Predicted Effects of Substitutions in a Helical Minibinder Against Ribonuclease P Protein Component 1

The target was ribonuclease P protein component 1 from Euryarchaeota, possibly one domain of the full protein. It belongs to the RNA-protein enzyme that trims the leading end of precursor transfer RNAs. The binder was a helical minibinder of 94 residues. All structures and outcomes below were computed, not measured; they are plausible expectations that no experiment has checked.

Target sequence: MFRGSHRGRVNRKNIIWHELIGLRVRVVGSTHPGFVGIEGYIVDETRNTLVIVGEKVWRVPKNVCIFEFETEDGTKIKIPGERLVGRPEMRLKKRWRK
Starting binder sequence: GKSALERIFERFKGASPDEARKEADKLAEALENAKDKEDFAEELLELFKSLPYNEILRILERFIAYFRRRKGPFRRKILRLILKAFAKAAEERQ

Predicted complex (target, then binder):
């Protein structure tokens, strides 16, 4: 069970290894107040940014934001974006490319 | 003749929410079946530029719903391809 960032439901422990593309998200905190309140679906990810599409399209730095992800059952998970920094393929486990 | 993508996009004009949902599902299936995903993504980018933003969002939501029900790396690879084209087209509108 506990390898399991990409095998089970998204939760607080596994989200840092989970695919973020397609998750609904809201910025709930940031050192840059202009990012707070941005919400929508994640459509792209780089080492240091998330692209979020909602009312507009935003490119948001991971390391200065706190993100609130919504799971399929409606549970909210708050994660400091600093924990999400890294290339998607590396963050999803080293074997993503195998 | 017109590509499958062009025919699907033509049907989005003036479509009701239910009609747009059905067309988005067809778009996802067409991309899944495309022989050259890279060429398809380029065509998709140009067609997204021609749609109102709220229609692009409707397509996005349907793609996410469609591919959430799928498993396997091939399906997720297609989803990422579509969403990258979407993000690029949407950013260019900003």
């Amino acid at each position: 069970m506990f390898r399991g960032s990409h095998r089970g439901r998204v939760n607080r422990k596994n989200i840092i290894w989970h695919e973020l593309i397609g998750l609904r998200v809201r910025v709930v905190g940031s050192t840059h107040p202009g990012f707070v309140g941005i919400e929508g679906y994640i459509v792209d990810e780089t080492r240091n940014t998330l692209v979020i599409v909602g009312e507009k399209v935003w490119r948001v730095p991971k390391n200065v934001c706190i993100f609130e992800f919504e799971t399929e059952d409606g549970t909210k998970i708050k994660i400091p974006g600093e924990r999400l920094v890294g290339r998607p393929e590396m963050r999803l486990k080293k074997r993503w490319r195998k | 003749g017109k590509s499958a993508l062009e025919r699907i996009f033509e049907r989005f004009k003036g479509a009701s929410p239910d009609e747009a949902r059905k067309e988005a599902d067809k778009l996802a299936e067409a991309l899944e079946n495309a022989k050259d995903k890279e060429d398809f993504a380029e065509e998709l980018l140009e067609l997204f530029k021609s749609l109102p933003y709220n229609e692009i969002l409707r397509i996005l939501e349907r793609f996410i719903a469609y591919f959430r029900r799928r498993k396997g790396p091939f399906r997720r690879k297609i989803l990422r391809l579509i969403l990258k084209a979407f993000a690029k087209a949407a950013e260019e509108r900003q």

The target site was formed largely by strands carrying G22, L23, Y41, I42, V43, D44, E45, V53, V57 and R59, with loop residues V10, E19, L20, I21, G54, E55, K56 and E72 around them. It therefore offered a nonpolar area (I21, V43, V53, V57 and the ring of Y41) bordered by acidic residues (E19, D44) and basic ones (K56, R59). The starting binder met it with helices 4 and 5. On helix 4, L60 lay against target V43 and V53, and I64 against G22 and Y41; on helix 5, R76 and R80 formed salt bridges with E19.

Each variant was compared with the parent, meaning the best design up to that point, and replaced it only if it was predicted to be better.

1. Variant 1 carried the substitutions K2R, in a loop, and P17E, on helix 2. Neither K2 nor P17 had a steady contact with the target in the parent, the starting design. The predicted consequence for complex formation was no clear difference. R2 and E17 also stayed clear of the target. Elsewhere, binder K84 gained a salt bridge with target D44 while L60 lost its packing on V43. Both substitutions lay away from the interface, which probably explains the small effect. The starting design remained the parent.

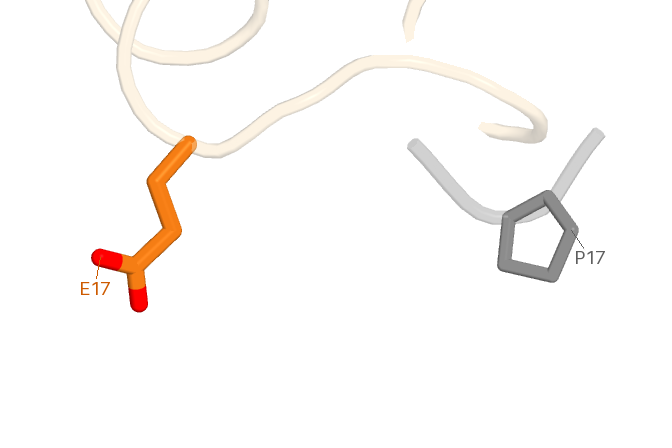
P17E, with the old side chain in gray and the new one in orange; no target residue (blue in these close-ups) is close enough to be drawn. Only one of the repeated predictions is pictured each time, with dashes for its possible hydrogen bonds; some don't hold up in repeat predictions, and the text doesn't count them.

2. Variant 2 combined R80H and F86Y, both on helix 5. In the parent, R80 formed a salt bridge with target E19 and lay against I21, while F86 packed on V53. Once both substitutions were introduced, the binder was predicted to become a weaker binder. The model did not settle on a clear placement, so the new contacts could not be described. Histidine carries less positive charge than arginine at neutral pH, and tyrosine adds a polar hydroxyl to a nonpolar contact; either could have contributed. The parent was unchanged.

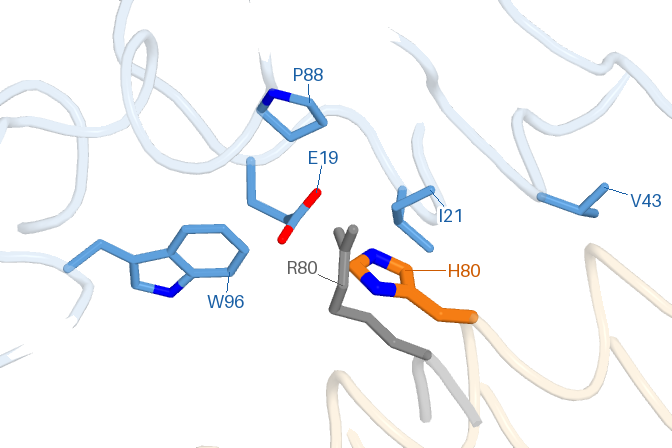
R80H, shown with target residues E19, I21, V43, P88 and W96.

3. Variant 3 combined L57T and E61L, both on helix 4. L57 made only marginal contact with target V53 and G54 in the parent, and E61 packed on Y41. Against the parent, the pair was predicted to leave the binder a poorer binder. Its placement was again uncertain, which left no reliable contacts to compare. Threonine is smaller and more polar than leucine, so weaker nonpolar contact at position 57 is one possible reason, but the effect of E61L could not be separated from it. The starting design was retained.

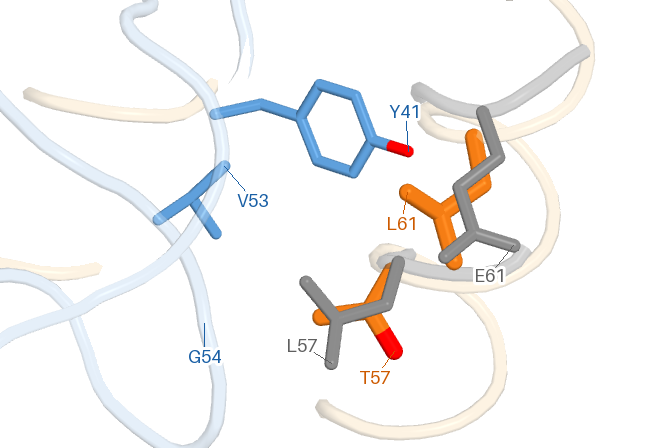
L57T and E61L, shown with target residues Y41, V53 and G54.

4. Variant 4 combined A41V, on helix 3, and I64A, on helix 4. A41 had no steady target contact, whereas I64 packed on target G22 and Y41. The result was a much better binder, by prediction. V41 still made no steady contact, and A64 only grazed G22, Y41, I42 and V43. The whole pose shifted: binder L57 now packed on K56, and F67 on E19 and I21, while Y53 lost its hydrogen bond to the backbone of G54 and its packing on E55. The smaller alanine may have let helix 4 sit differently, although the contacts do not show which substitution mattered. Variant 4 became the parent, so V41 and A64 were carried forward.

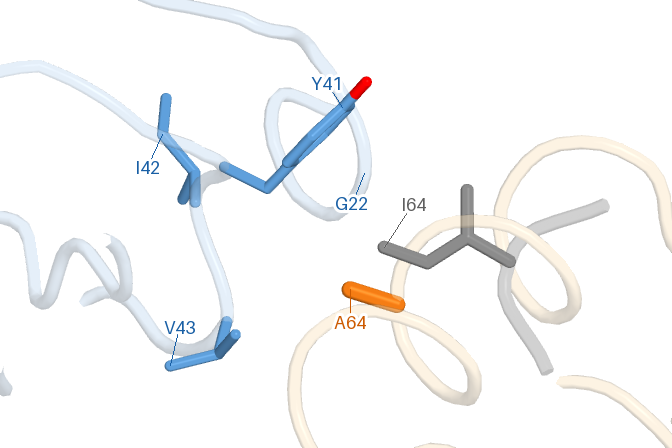
I64A, shown with target residues G22, Y41, I42 and V43.

5. Variant 5 combined P73R and R80H, both on helix 5. P73 had no steady target contact; R80 held a salt bridge with target E19. Given these substitutions, the model would expect binding that was essentially unaltered. R73 made no steady contact. H80 lost the salt bridge but packed on I21, as did binder L83. This added nonpolar contact may have offset the lost charge pairing, though any contribution from P73R remained unresolved. Variant 4 stayed the parent.

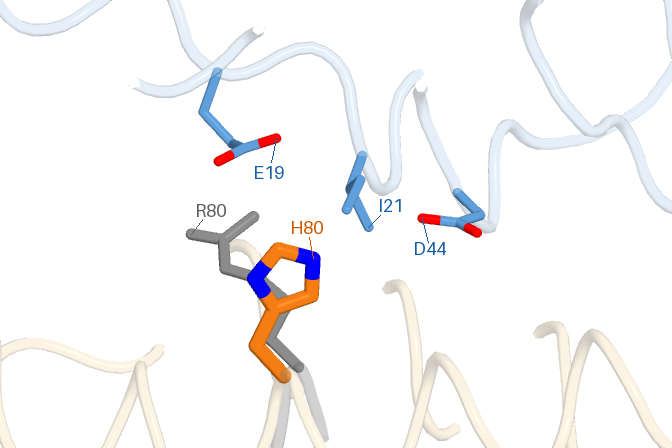
R80H, shown with target residues E19, I21 and D44.

6. Variant 6 combined R68K, on helix 4, and Q94M, in the C-terminal loop. In the parent, the R68 side chain hydrogen-bonded to the backbone of target E19 and I21 and packed on G22 and L23. The Q94 side chain hydrogen-bonded to the backbone of V57 and packed on the same residue. Predicted affinity showed a large loss. No dependable placement emerged. Lysine keeps the positive charge but has fewer hydrogen-bonding groups than arginine, and methionine has no amide, so weaker polar anchoring at either position is a likely reason. Variant 4 remained the parent.

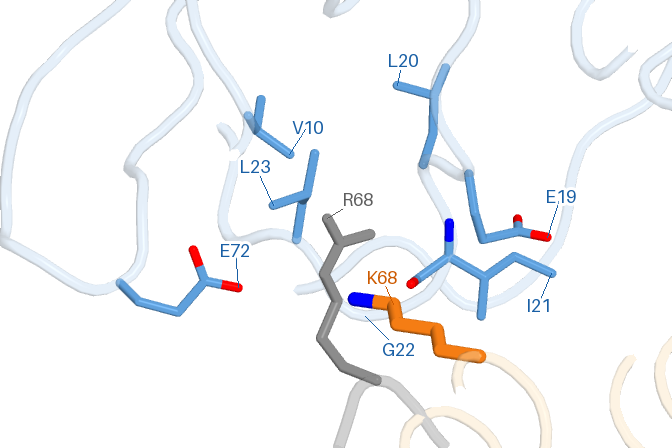
R68K, shown with target residues V10, E19, L20, I21, G22, L23 and E72.

7. Variant 7 combined D18E, on helix 2, and R68E, on helix 4. D18 made no steady target contact, while R68 held the backbone of target E19 and I21 and packed on G22 and L23. The predicted consequence for complex formation was a loss. E18 remained without steady contact. E68 only skimmed R7, H18, I21 and L23, and binder R76 came close to the like-charged R7 of the target. Reversing the charge beside acidic E19 was probably unfavorable and cost the backbone hydrogen bonds. The parent did not change.

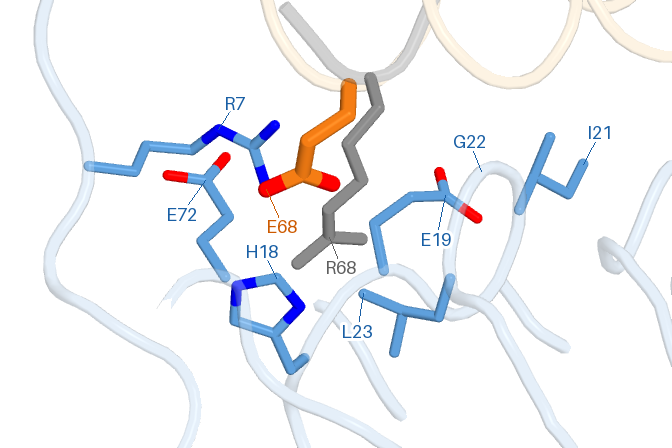
R68E, shown with target residues R7, H18, E19, I21, G22, L23 and E72.

8. Variant 8 combined E61S, on helix 4, and Q94E, in the C-terminal loop. E61 packed on target Y41; Q94 hydrogen-bonded to the backbone of V57 and packed on it. Once these substitutions were introduced, the binder was predicted to become a far weaker binder. S61 made only slight contact with V53, and E94 had no steady contact at all. Serine is too short to cover much of Y41, and glutamate replaces a neutral amide with a negative charge; the two effects could not be separated. Variant 4 was kept.

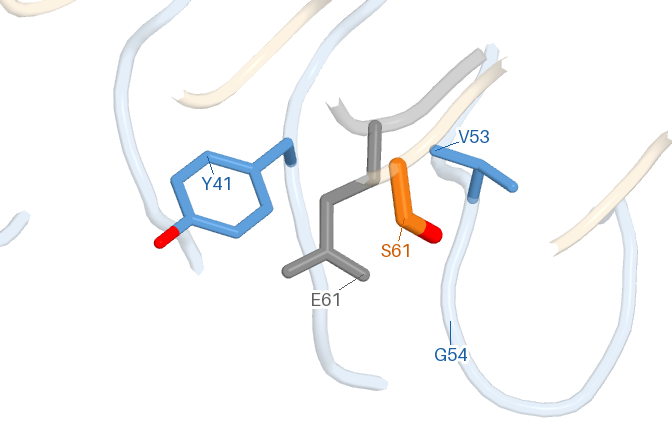
E61S, shown with target residues Y41, V53 and G54.

9. Variant 9 combined L57Y and L60V, both on helix 4. L57 packed on target V53 and K56, and L60 on V43 and V53. Against the parent, the pair was predicted to leave a much poorer binder. The model gave no trustworthy placement, so individual contacts could not be followed. Tyrosine is bulkier than leucine and valine is smaller, so a poorer fit against the nonpolar surface is a reasonable inference. The parent stood.

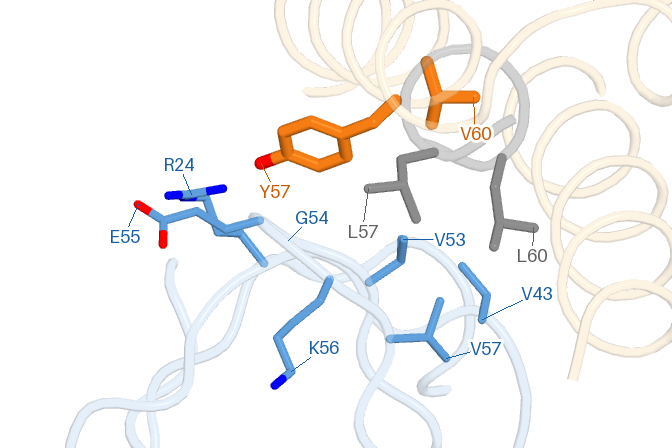
L57Y and L60V, shown with target residues R24, V43, V53, G54, E55, K56 and V57.

10. Variant 10 combined L60V, on helix 4, and R80I, on helix 5. L60 packed on target V43 and V53, and R80 formed a salt bridge with E19. The result was a far worse binder, by prediction. V60 kept V53 but lost V43, and I80 packed on I21 without the salt bridge. The pose also shifted, with binder Y53 hydrogen-bonding to the backbone of G54 and K56 and packing on K56, while L57 left K56. The smaller valine and the uncharged isoleucine may each have cost binding. Variant 4 remained the parent.

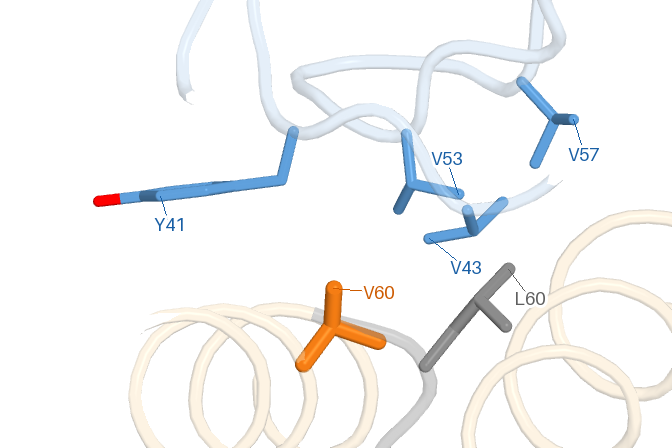
L60V, shown with target residues Y41, V43, V53 and V57.

11. Variant 11 combined R80K and K84F, both on helix 5. R80 formed a salt bridge with target E19, and K84 packed on D44 and formed a salt bridge with it. Given these substitutions, the model would expect binding that was greatly diminished. K80 packed on I21 instead of pairing with E19, F84 barely reached D44, and the pose shifted so that R68 no longer packed on L23. Phenylalanine cannot pair with the charge of D44, a probable part of the loss. The parent was retained.

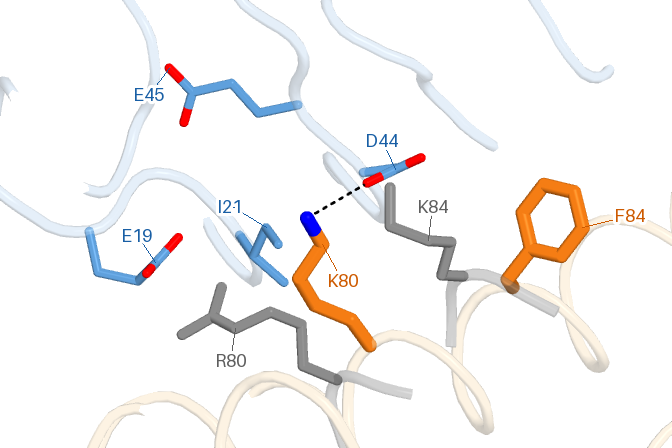
R80K and K84F, shown with target residues E19, I21, D44 and E45.

12. Variant 12 combined E61A and R68M, both on helix 4. E61 packed on target Y41; R68 hydrogen-bonded to the backbone of E19 and I21 and packed on G22 and L23. Predicted affinity again showed a large loss. The placement was too uncertain for new contacts to be read. Methionine cannot supply the hydrogen bonds made by arginine, which probably contributed, although E61A changed at the same time. Variant 4 was still the parent.

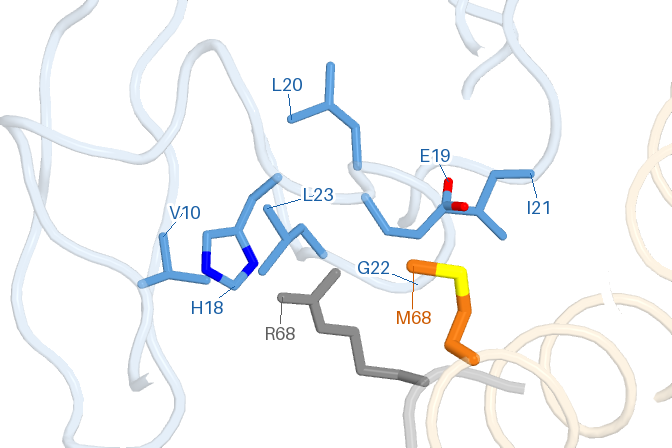
R68M, shown with target residues V10, H18, E19, L20, I21, G22 and L23.

13. Variant 13 combined F40V, on helix 3, and A65I, on helix 4. Neither F40 nor A65 had a steady target contact in the parent. The predicted consequence for complex formation was a gain. V40 still made no steady contact, but I65 now packed on target Y41. The larger nonpolar side chain probably helped by covering part of the tyrosine, though F40V was not tested apart from it. Variant 13 became the parent, adding V40 and I65 to the V41 and A64 already present.

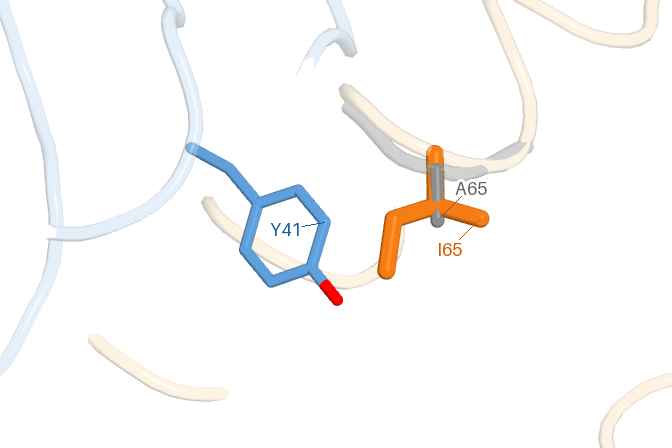
A65I, shown with target residue Y41.

14. Variant 14 combined L60M and E61I, both on helix 4. L60 packed on target V43 and V53, and E61 on Y41. Once these substitutions were introduced, the binder was predicted to become neither a clearly tighter nor a clearly weaker binder. M60 kept V53 but lost V43, and I61 packed on both Y41 and V53. Binder Y53 gained K56 and L57 gained E55, while L83 and A87 lost V43. The new nonpolar contacts may have balanced those lost. Variant 13 remained the parent.

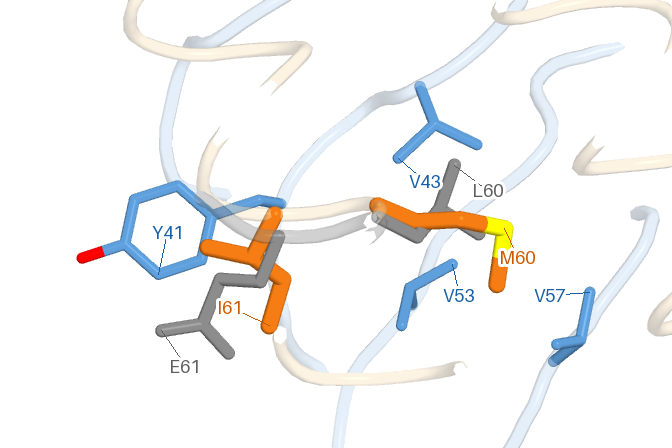
L60M and E61I, shown with target residues Y41, V43, V53 and V57.

15. Variant 15 combined L60M, on helix 4, and R80H, on helix 5. L60 packed on target V43 and V53, and R80 formed a salt bridge with E19. Against the parent, the pair was predicted to leave a poorer binder. M60 reached V43, V53 and V57, and H80 packed on I21. However, the salt bridge to E19 was gone, as was that between binder K84 and D44, and A64 and A87 no longer packed on V43. Losing two charge pairs is a likely reason, but the substitutions could not be judged singly. The parent was unchanged.

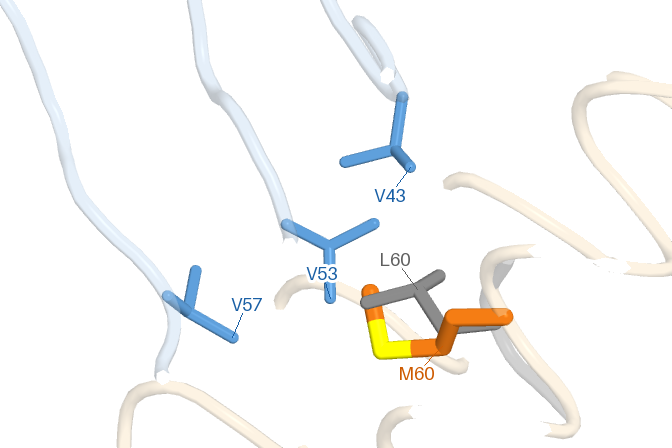
L60M, shown with target residues V43, V53 and V57.

16. Variant 16 combined E61D, on helix 4, and Q94W, in the C-terminal loop. E61 packed on target Y41, and Q94 hydrogen-bonded to the backbone of V57 and packed on it. The result was a much worse binder, by prediction. No clear placement was obtained. Tryptophan is far bulkier than glutamine and lacks its amide, so it probably fitted poorly beside V57; the shorter aspartate may also have mattered. Variant 13 was kept.

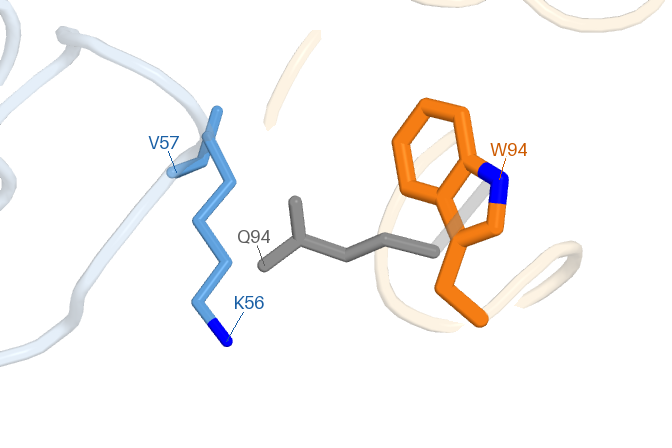
Q94W, shown with target residues K56 and V57.

Variant 13 was therefore the overall best design, predicted to be far better than the start. It differed from it by F40V, A41V, I64A and A65I.

Final binder sequence: GKSALERIFERFKGASPDEARKEADKLAEALENAKDKEDVVEELLELFKSLPYNEILRILERFAIYFRRRKGPFRRKILRLILKAFAKAAEERQ

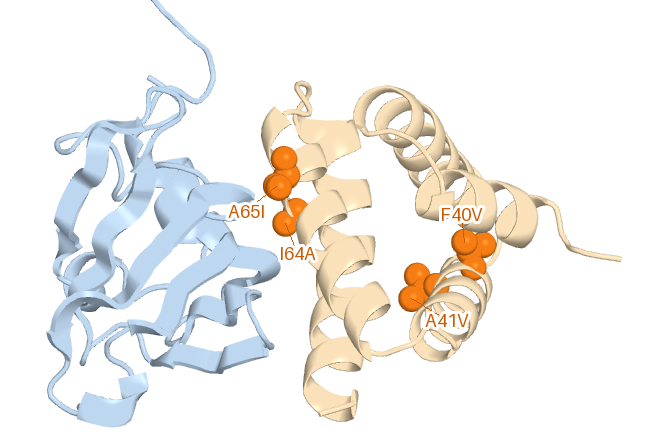
The whole final complex, with the target in pale blue, the binder in pale orange and the side chains that differ from the start as orange spheres.

The predictions favor a binder that presents a nonpolar face on helix 4 and charged or polar groups around it. Positions 57 and 60 lay against V53, with L60 also reaching V43. Leucine is the safer choice at both: valine at 60 appeared only in much weaker pairs, while methionine gave one result near parity and one loss. Small A64 and larger I65 came with the two gains, I65 covering Y41, but each arrived with a second substitution. Position 61 tolerated isoleucine alongside L60M, so its glutamate does not seem essential.

Polar anchoring appeared just as important. Arginine is favored at 68, where it holds the backbone of E19 and I21; lysine, glutamate and methionine all accompanied losses. Glutamine is favored at 94 beside V57, since methionine, glutamate and tryptophan all accompanied large losses. A positive charge at 84 suits D44. Arginine at 80 suits E19, although histidine was tolerated once. E91, which formed a salt bridge with R59 in the final design, was never varied. The main things to avoid are acidic side chains near E19, loss of the hydrogen bonds to the target backbone, and shortened nonpolar side chains over V43 and V53. Because every variant changed two residues, these remain predicted preferences, not isolated effects.